A minibinder for a Sphingomonadales helix-turn-helix regulator

The starting design was a 91-residue minibinder that laid two helices and a loop against a helix-turn-helix transcriptional regulator from Sphingomonadales.

Starting design: PPGSPAGRAAERARRAEERRFRAIKARILAGSLAYFRSVPLGEVDREKERELAWARRLLSVLFPRPRYRREIEAFVERVEREILAVVAARQ

Target, possibly one domain of the full protein: MATHSADHEYLLPPEVADLLRCSDRTLARMRAEGSGPRYHKSRGRILYPRALVHEWVSQNIVTPPRTFS

Computed backbone of the complex, before any changes:
């Protein structure tokens, strides 16, 4: 996570989780379920192409966490 | 030249990025206003600061080109004004 790859690169899972307002655990569940932004594995690491996070966010509402259950 | 295949492709990509920028701003604003219709009034100040910081961060990470910087700040200011208006209307 040390650096934003803000130009054309990938985002790391903690960065995506923060942007989507979910935990790392929730983001991992979304990967397992196929319900979040598309991603790549590269050298054993999960990387999210910024363009695909872009696209996912433009189609899904990201709201503050709800307090009720 | 602007009319070349490369020029037209670059122009198309730029327009697509701008459409996504507008679409994501619209989703942020709609989500923020929906949330602030029900946030407890005693939490409004804290939740507003959290929302504004998040909106700025999201747009800055997804749209890092310098051309968006002023529009992002202007949008964050708009979100703040709209949140305060929604909260005021609840009373």
């Amino acid at each position: 996570m040390a650096t934003h790859s803000a130009d054309h690169e990938y985002l790391l899972p903690p960065e995506v989780a923060d942007l989507l307002r979910c935990s790392d655990r929730t983001l991992a569940r979304m990967r397992a379920e196929g319900s979040g932004p598309r991603y790549h594995k590269s050298r054993g690491r999960i990387l999210y192409p910024r363009a695909l996070v872009h696209e996912w966010v433009s189609q899904n509402i990201v709201t503050p966490p709800r307090t009720f259950s | 030249p602007p009319g070349s295949p490369a020029g037209r492709a670059a122009e198309r990509a730029r327009r697509a990025e701008e459409r996504r920028f507008r679409a994501i701003k619209a989703r942020i604003l709609a989500g923020s206003l929906a949330y602030f219709r029900s946030v407890p009034l005693g939490e409004v100040d804290r939740e507003k600061e959290r929302e504004l910081a998040w909106a700025r961060r999201l747009l800055s990470v997804l749209f890092p080109r310098p051309r968006y910087r002023r529009e992002i700040e202007a949008f964050v200011e708009r979100v703040e004004r709209e949140i305060l208006a929604v909260v005021a209307a609840r009373q």

All structures were modeled, and the effects on binding are estimates that no experiment has tested.

On the binder's first helix, Ile24 and Arg27 lay along the target helix spanning Arg50 to Gln59, while Tyr35 met the target's Pro64. On the second helix, Trp54, Leu58, Val61 and Leu62 covered a largely nonpolar target surface that included Leu11, Leu19, Val53 and Val62. The binder's Glu51 and Arg57 formed salt bridges with target Arg21 and Asp18, respectively.

The first mutant changed Glu51 to Gln, and predicted binding was much stronger. The salt bridge with target Arg21 became a hydrogen bond, and contact with target Pro64 remained. Elsewhere, binder Arg20 gained a salt bridge with target Glu55, and binder Leu62 reached target Leu19. A neutral amide may have satisfied the arginine while letting the helices settle better. This mutant became the running best.

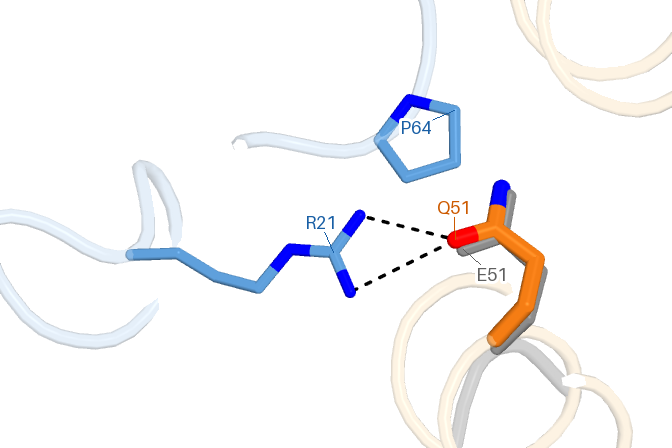
Binder Glu51 (gray) to Gln (orange), with target Arg21 and Pro64 in blue. Dashes in these pictures mark polar contacts in a single prediction; the text counts only contacts that most of the models share.

Changing Glu47 to Val, on the second helix, left predicted binding about the same. The glutamate had no steady partner, and valine only grazed target Phe68, probably burying too little surface to matter. The mutation was not kept.

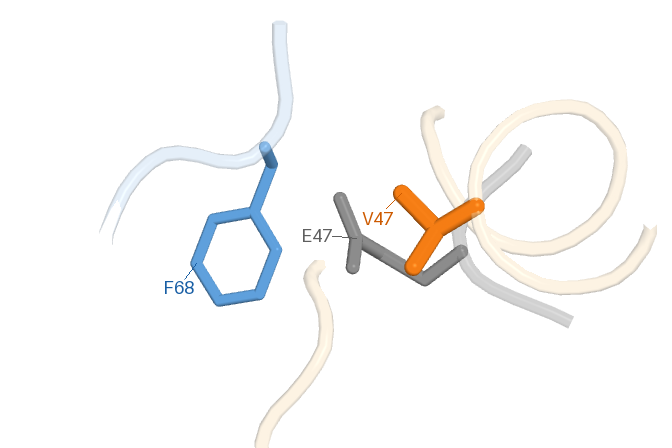
Binder Glu47 to Val, beside target Phe68.

Mutation of the binder's Pro64 to Glu was predicted to be very harmful. This loop proline had rested against target Arg50, and glutamate made a salt bridge with the same residue. However, binder Ile24 lost target His54, and binder Leu62 lost target Leu19. Proline restricts the backbone, so it may have supported neighboring packing that was worth more than the new charge pair.

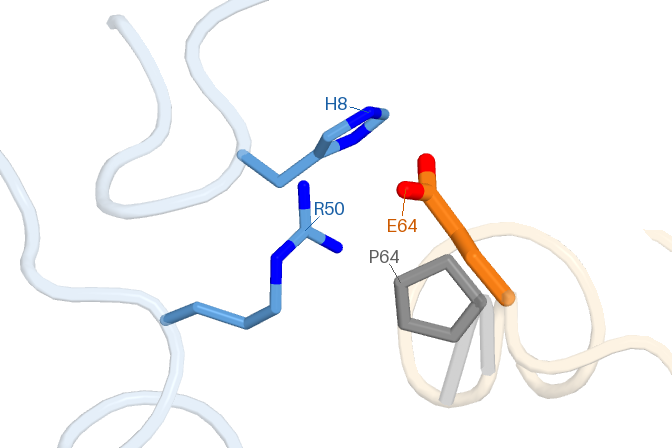
Binder Pro64 to Glu, with target His8 and Arg50.

With Arg20 changed to Tyr on the first helix, predicted binding was weaker. Both side chains lay against target His54, Glu55 and Ser58, but tyrosine gave up the salt bridge to Glu55. The likely cost was losing a polar interaction without the ring supplying another.

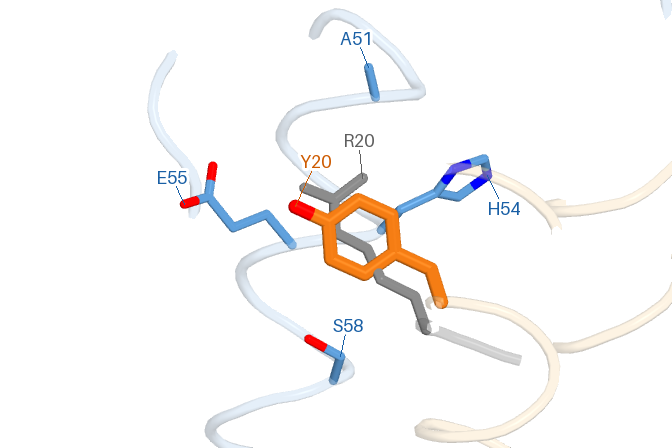
Binder Arg20 to Tyr, with target Ala51, His54, Glu55 and Ser58.

Shortening Glu47 to Asp made predicted binding much weaker. Neither residue made steady contact with the target, although binder Arg20 lost its salt bridge and binder Arg27 lost a hydrogen bond to the backbone of target Gln59. The local contacts did not explain the result, especially as valine had been tolerated here.

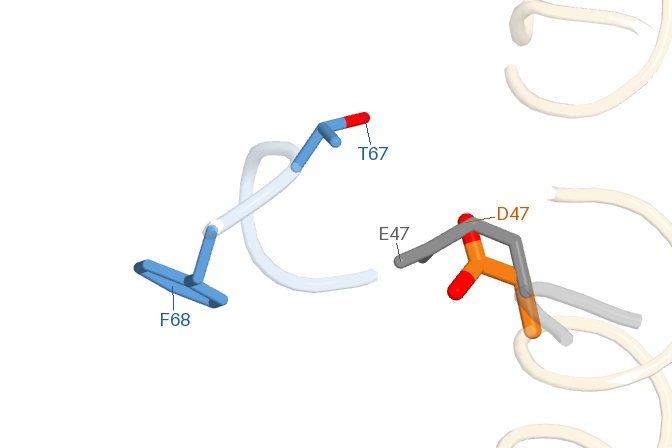
Binder Glu47 to Asp, near target Thr67 and Phe68.

The mutation Leu62 to Ile, on the second helix, was predicted to be very harmful. Leucine had nestled among target Leu19, Val53 and His54, whereas isoleucine made only a backbone hydrogen bond to target Arg50. The two are equal in size, but isoleucine branches closer to the backbone, which probably kept it from filling the same space.

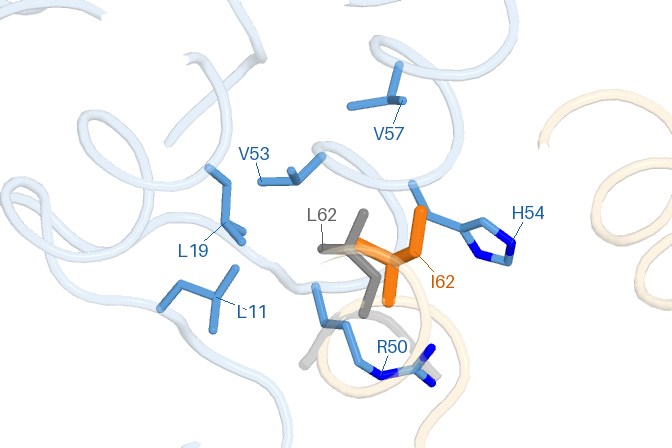
Binder Leu62 to Ile, with target residues including Leu19, Arg50, Val53 and His54.

Predicted binding was weaker when Ala30 was changed to Met. Neither side chain steadily touched the target from this first-helix position. Binder Arg20 traded its salt bridge for a hydrogen bond to target His54, but nothing at the mutated site accounted for the decline.

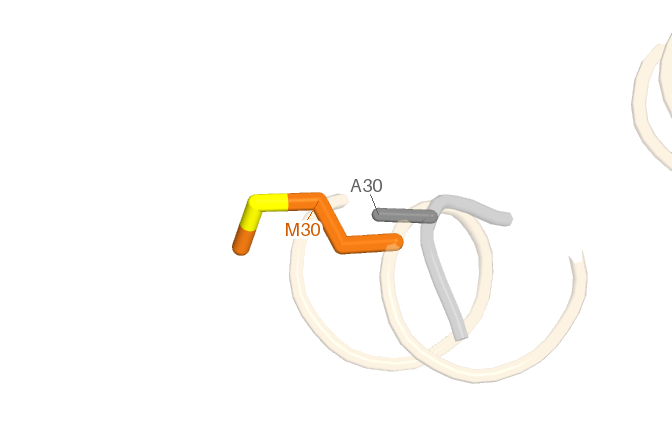
Binder Ala30 to Met, with no target residue close enough to be drawn.

Changing Val61 to Asn, on the second helix, gave much weaker predicted binding. Valine had covered target Leu11 and Leu19 while its backbone hydrogen-bonded to target Arg50. The mutant could not be placed reliably on the target, so its contacts were unknown. A polar amide would plausibly fare poorly against leucine side chains, which offer it no hydrogen bonds.

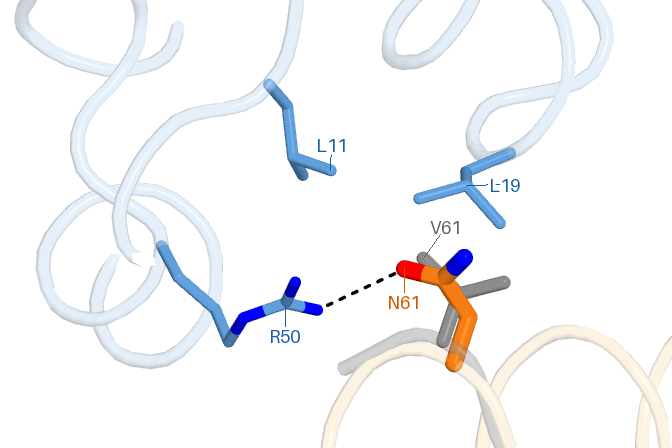
Binder Val61 to Asn, with target Leu11, Leu19 and Arg50.

Trimming Ala23 to Gly was predicted to be highly harmful. Alanine's light touch on target Ser58 disappeared, and binder Arg20 lost both its contact with that serine and its salt bridge. Glycine favors helices much less than alanine does, so a looser first helix may have mattered more than the small lost contact.

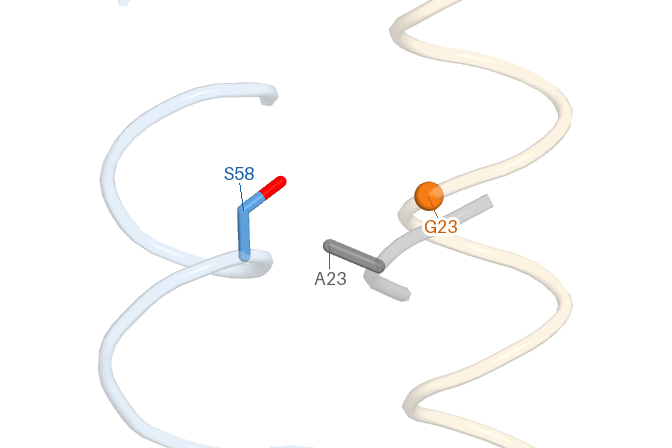
Binder Ala23 to Gly, beside target Ser58.

For the Ile24 to Met mutant, predicted binding was much weaker. Isoleucine had spanned target His54, Val57 and Ser58, but methionine kept only Val57. Nearby, binder Arg20 lost its hold on target Glu55 and Ser58. The flexible, unbranched chain apparently fitted this stretch of helix less closely.

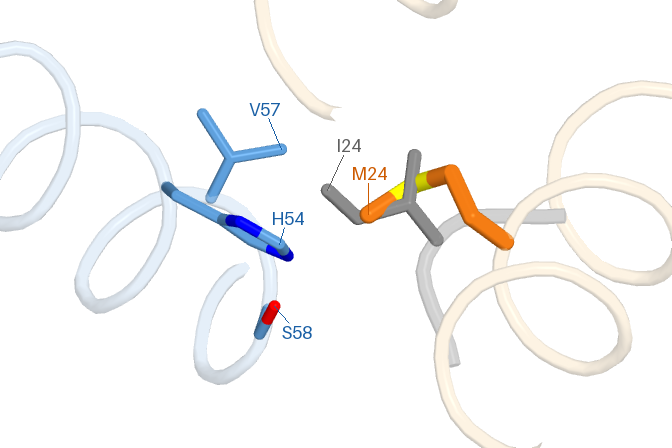
Binder Ile24 to Met, with target His54, Val57 and Ser58.

Enlarging Gly31 to Tyr, on the first helix, was predicted to be very harmful. Glycine had just brushed target Pro64. Tyrosine leaned on target Thr63 instead, while binder Tyr35 lost that proline and binder Arg27 lost its bond to the backbone of target Gln59. The ring may have crowded a place where the target loop needed to approach closely.

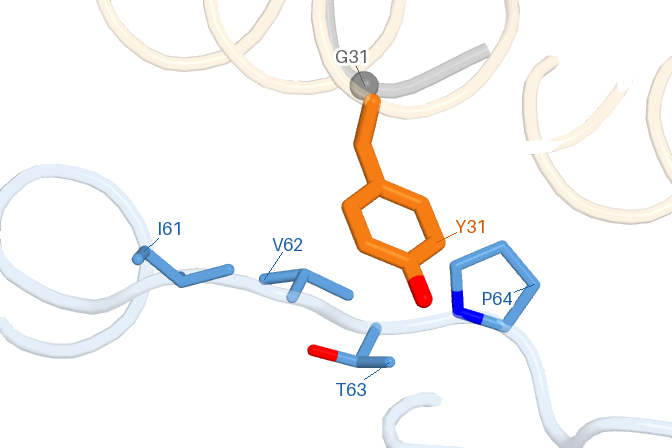
Binder Gly31 to Tyr, with target Ile61, Val62, Thr63 and Pro64.

When Gln51 was changed to Thr, predicted binding became much weaker. Glutamine had hydrogen-bonded to target Arg21 and touched target Pro64, but the mutant gave no dependable arrangement to compare. Since glutamate and glutamine both reached these partners, threonine may simply have been too short.

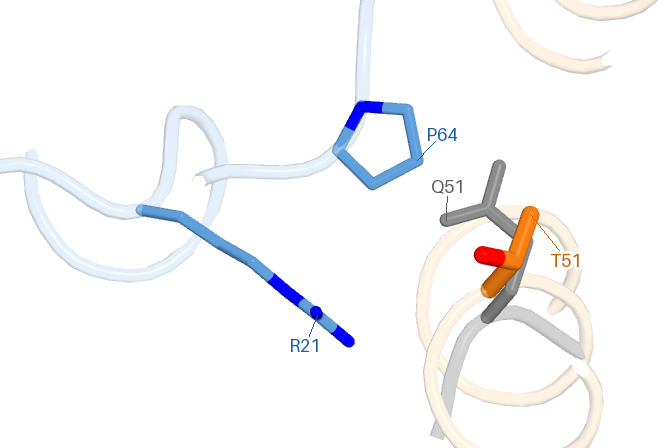
Binder Gln51 to Thr, with target Arg21 and Pro64.

Changing Arg20 to Asp made predicted binding much stronger. In place of the salt bridge with target Glu55, aspartate hydrogen-bonded to that residue's backbone and to target His54 and Ser58. Binder Glu17 also came to rest against the histidine. A short hydrogen-bond acceptor seemed to suit this site better than either a long, flexible arginine or a bulky tyrosine. This mutant, which retained Gln51, became the running best.

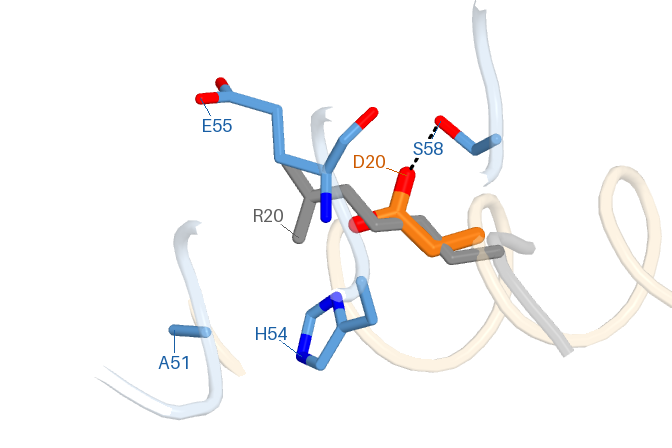
Binder Arg20 to Asp, with target Ala51, His54, Glu55 and Ser58.

The mutation Val39 to Leu, in the loop after the first helix, was predicted to be harmless but no help. Both side chains lay against target Phe68, suggesting that either nonpolar shape would serve. The running best kept valine.

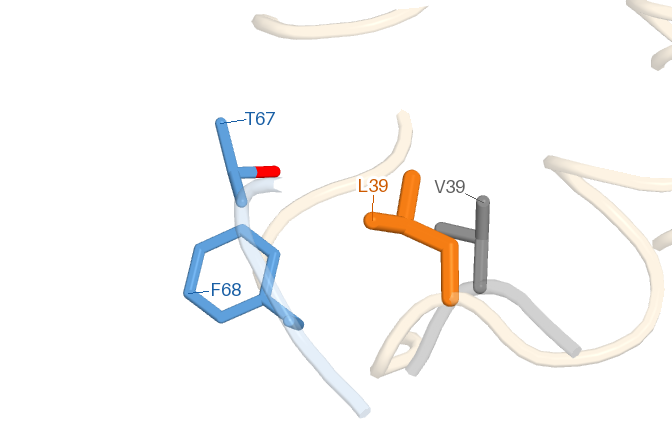
Binder Val39 to Leu, with target Thr67 and Phe68.

Predicted binding was much weaker after Ile24 was changed to Leu. Like methionine, leucine held target Val57 but lost His54 and Ser58. Binder Glu17 also lost its contact with that histidine and a salt bridge with target Arg50. Together, the two substitutions suggested that the site needed isoleucine's particular shape as well as its nonpolar character.

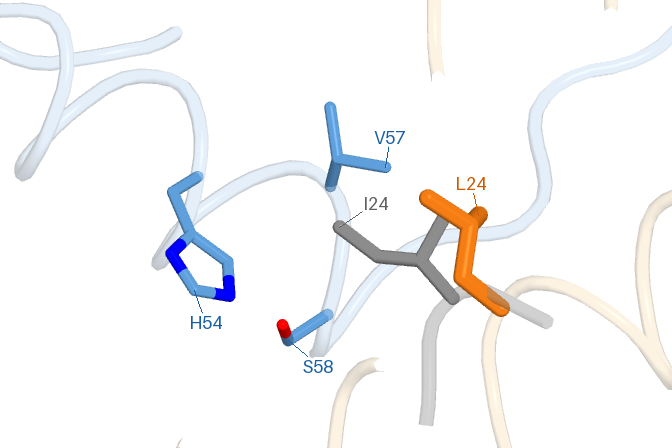
Binder Ile24 to Leu, with target His54, Val57 and Ser58.

Changing Tyr35 to Gln left predicted binding essentially unchanged. Tyrosine had touched target Pro64 and Phe68, whereas glutamine kept only the proline, and binder Glu47 lost a hydrogen bond to target Thr67. Those lost contacts apparently contributed little. The mutation was not carried forward.

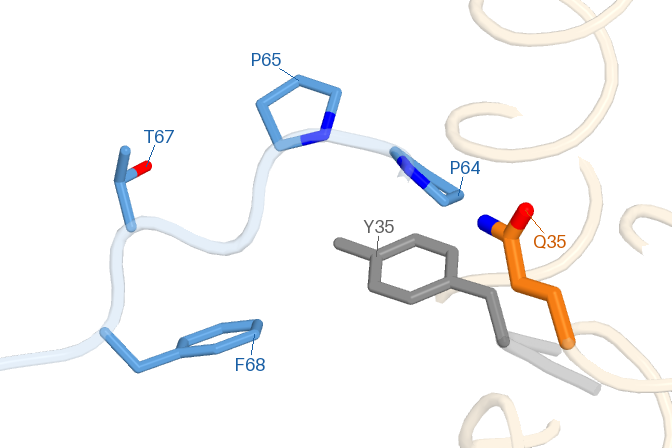
Binder Tyr35 to Gln, with target Pro64, Pro65, Thr67 and Phe68.

The best design overall combined Glu51 to Gln with Arg20 to Asp, and its predicted binding was much stronger than that of the starting design.

Final design: PPGSPAGRAAERARRAEERDFRAIKARILAGSLAYFRSVPLGEVDREKERQLAWARRLLSVLFPRPRYRREIEAFVERVEREILAVVAARQ

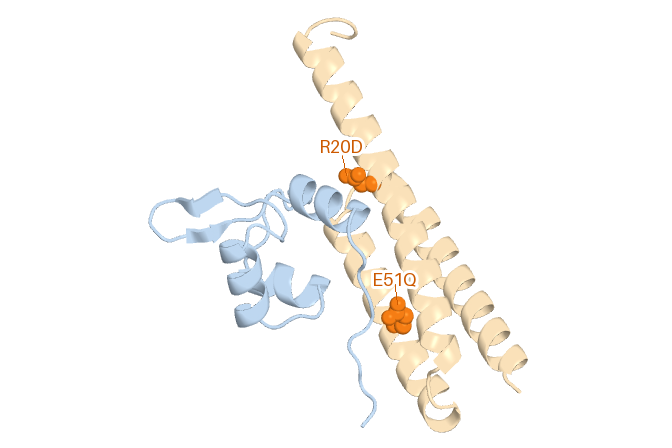
The final complex, with the target in pale blue, the binder in pale orange and the changed side chains, Asp20 and Gln51, as orange spheres.

For this target, the predictions favored a closely fitted nonpolar core: binder Ile24 against target His54, Val57 and Ser58, binder Val61 against target Leu11 and Leu19, and binder Leu62 among target Leu19, Val53 and His54. Around it they favored a short acceptor, binder Asp20, for target His54 and Ser58, and a long neutral amide, binder Gln51, for target Arg21. The binder's Arg27, Trp54, Arg57 and Leu58 also lined the interface but were never varied, while positions 35 and 39 tolerated the substitutions tried.

The predictions disfavored reshaping binder Ile24 or Leu62, even conservatively, and putting a polar residue at position 61, bulk at 30 or 31, glycine at 23 or aspartate at 47. They also favored keeping the binder's Pro64 over exchanging it for a salt bridge.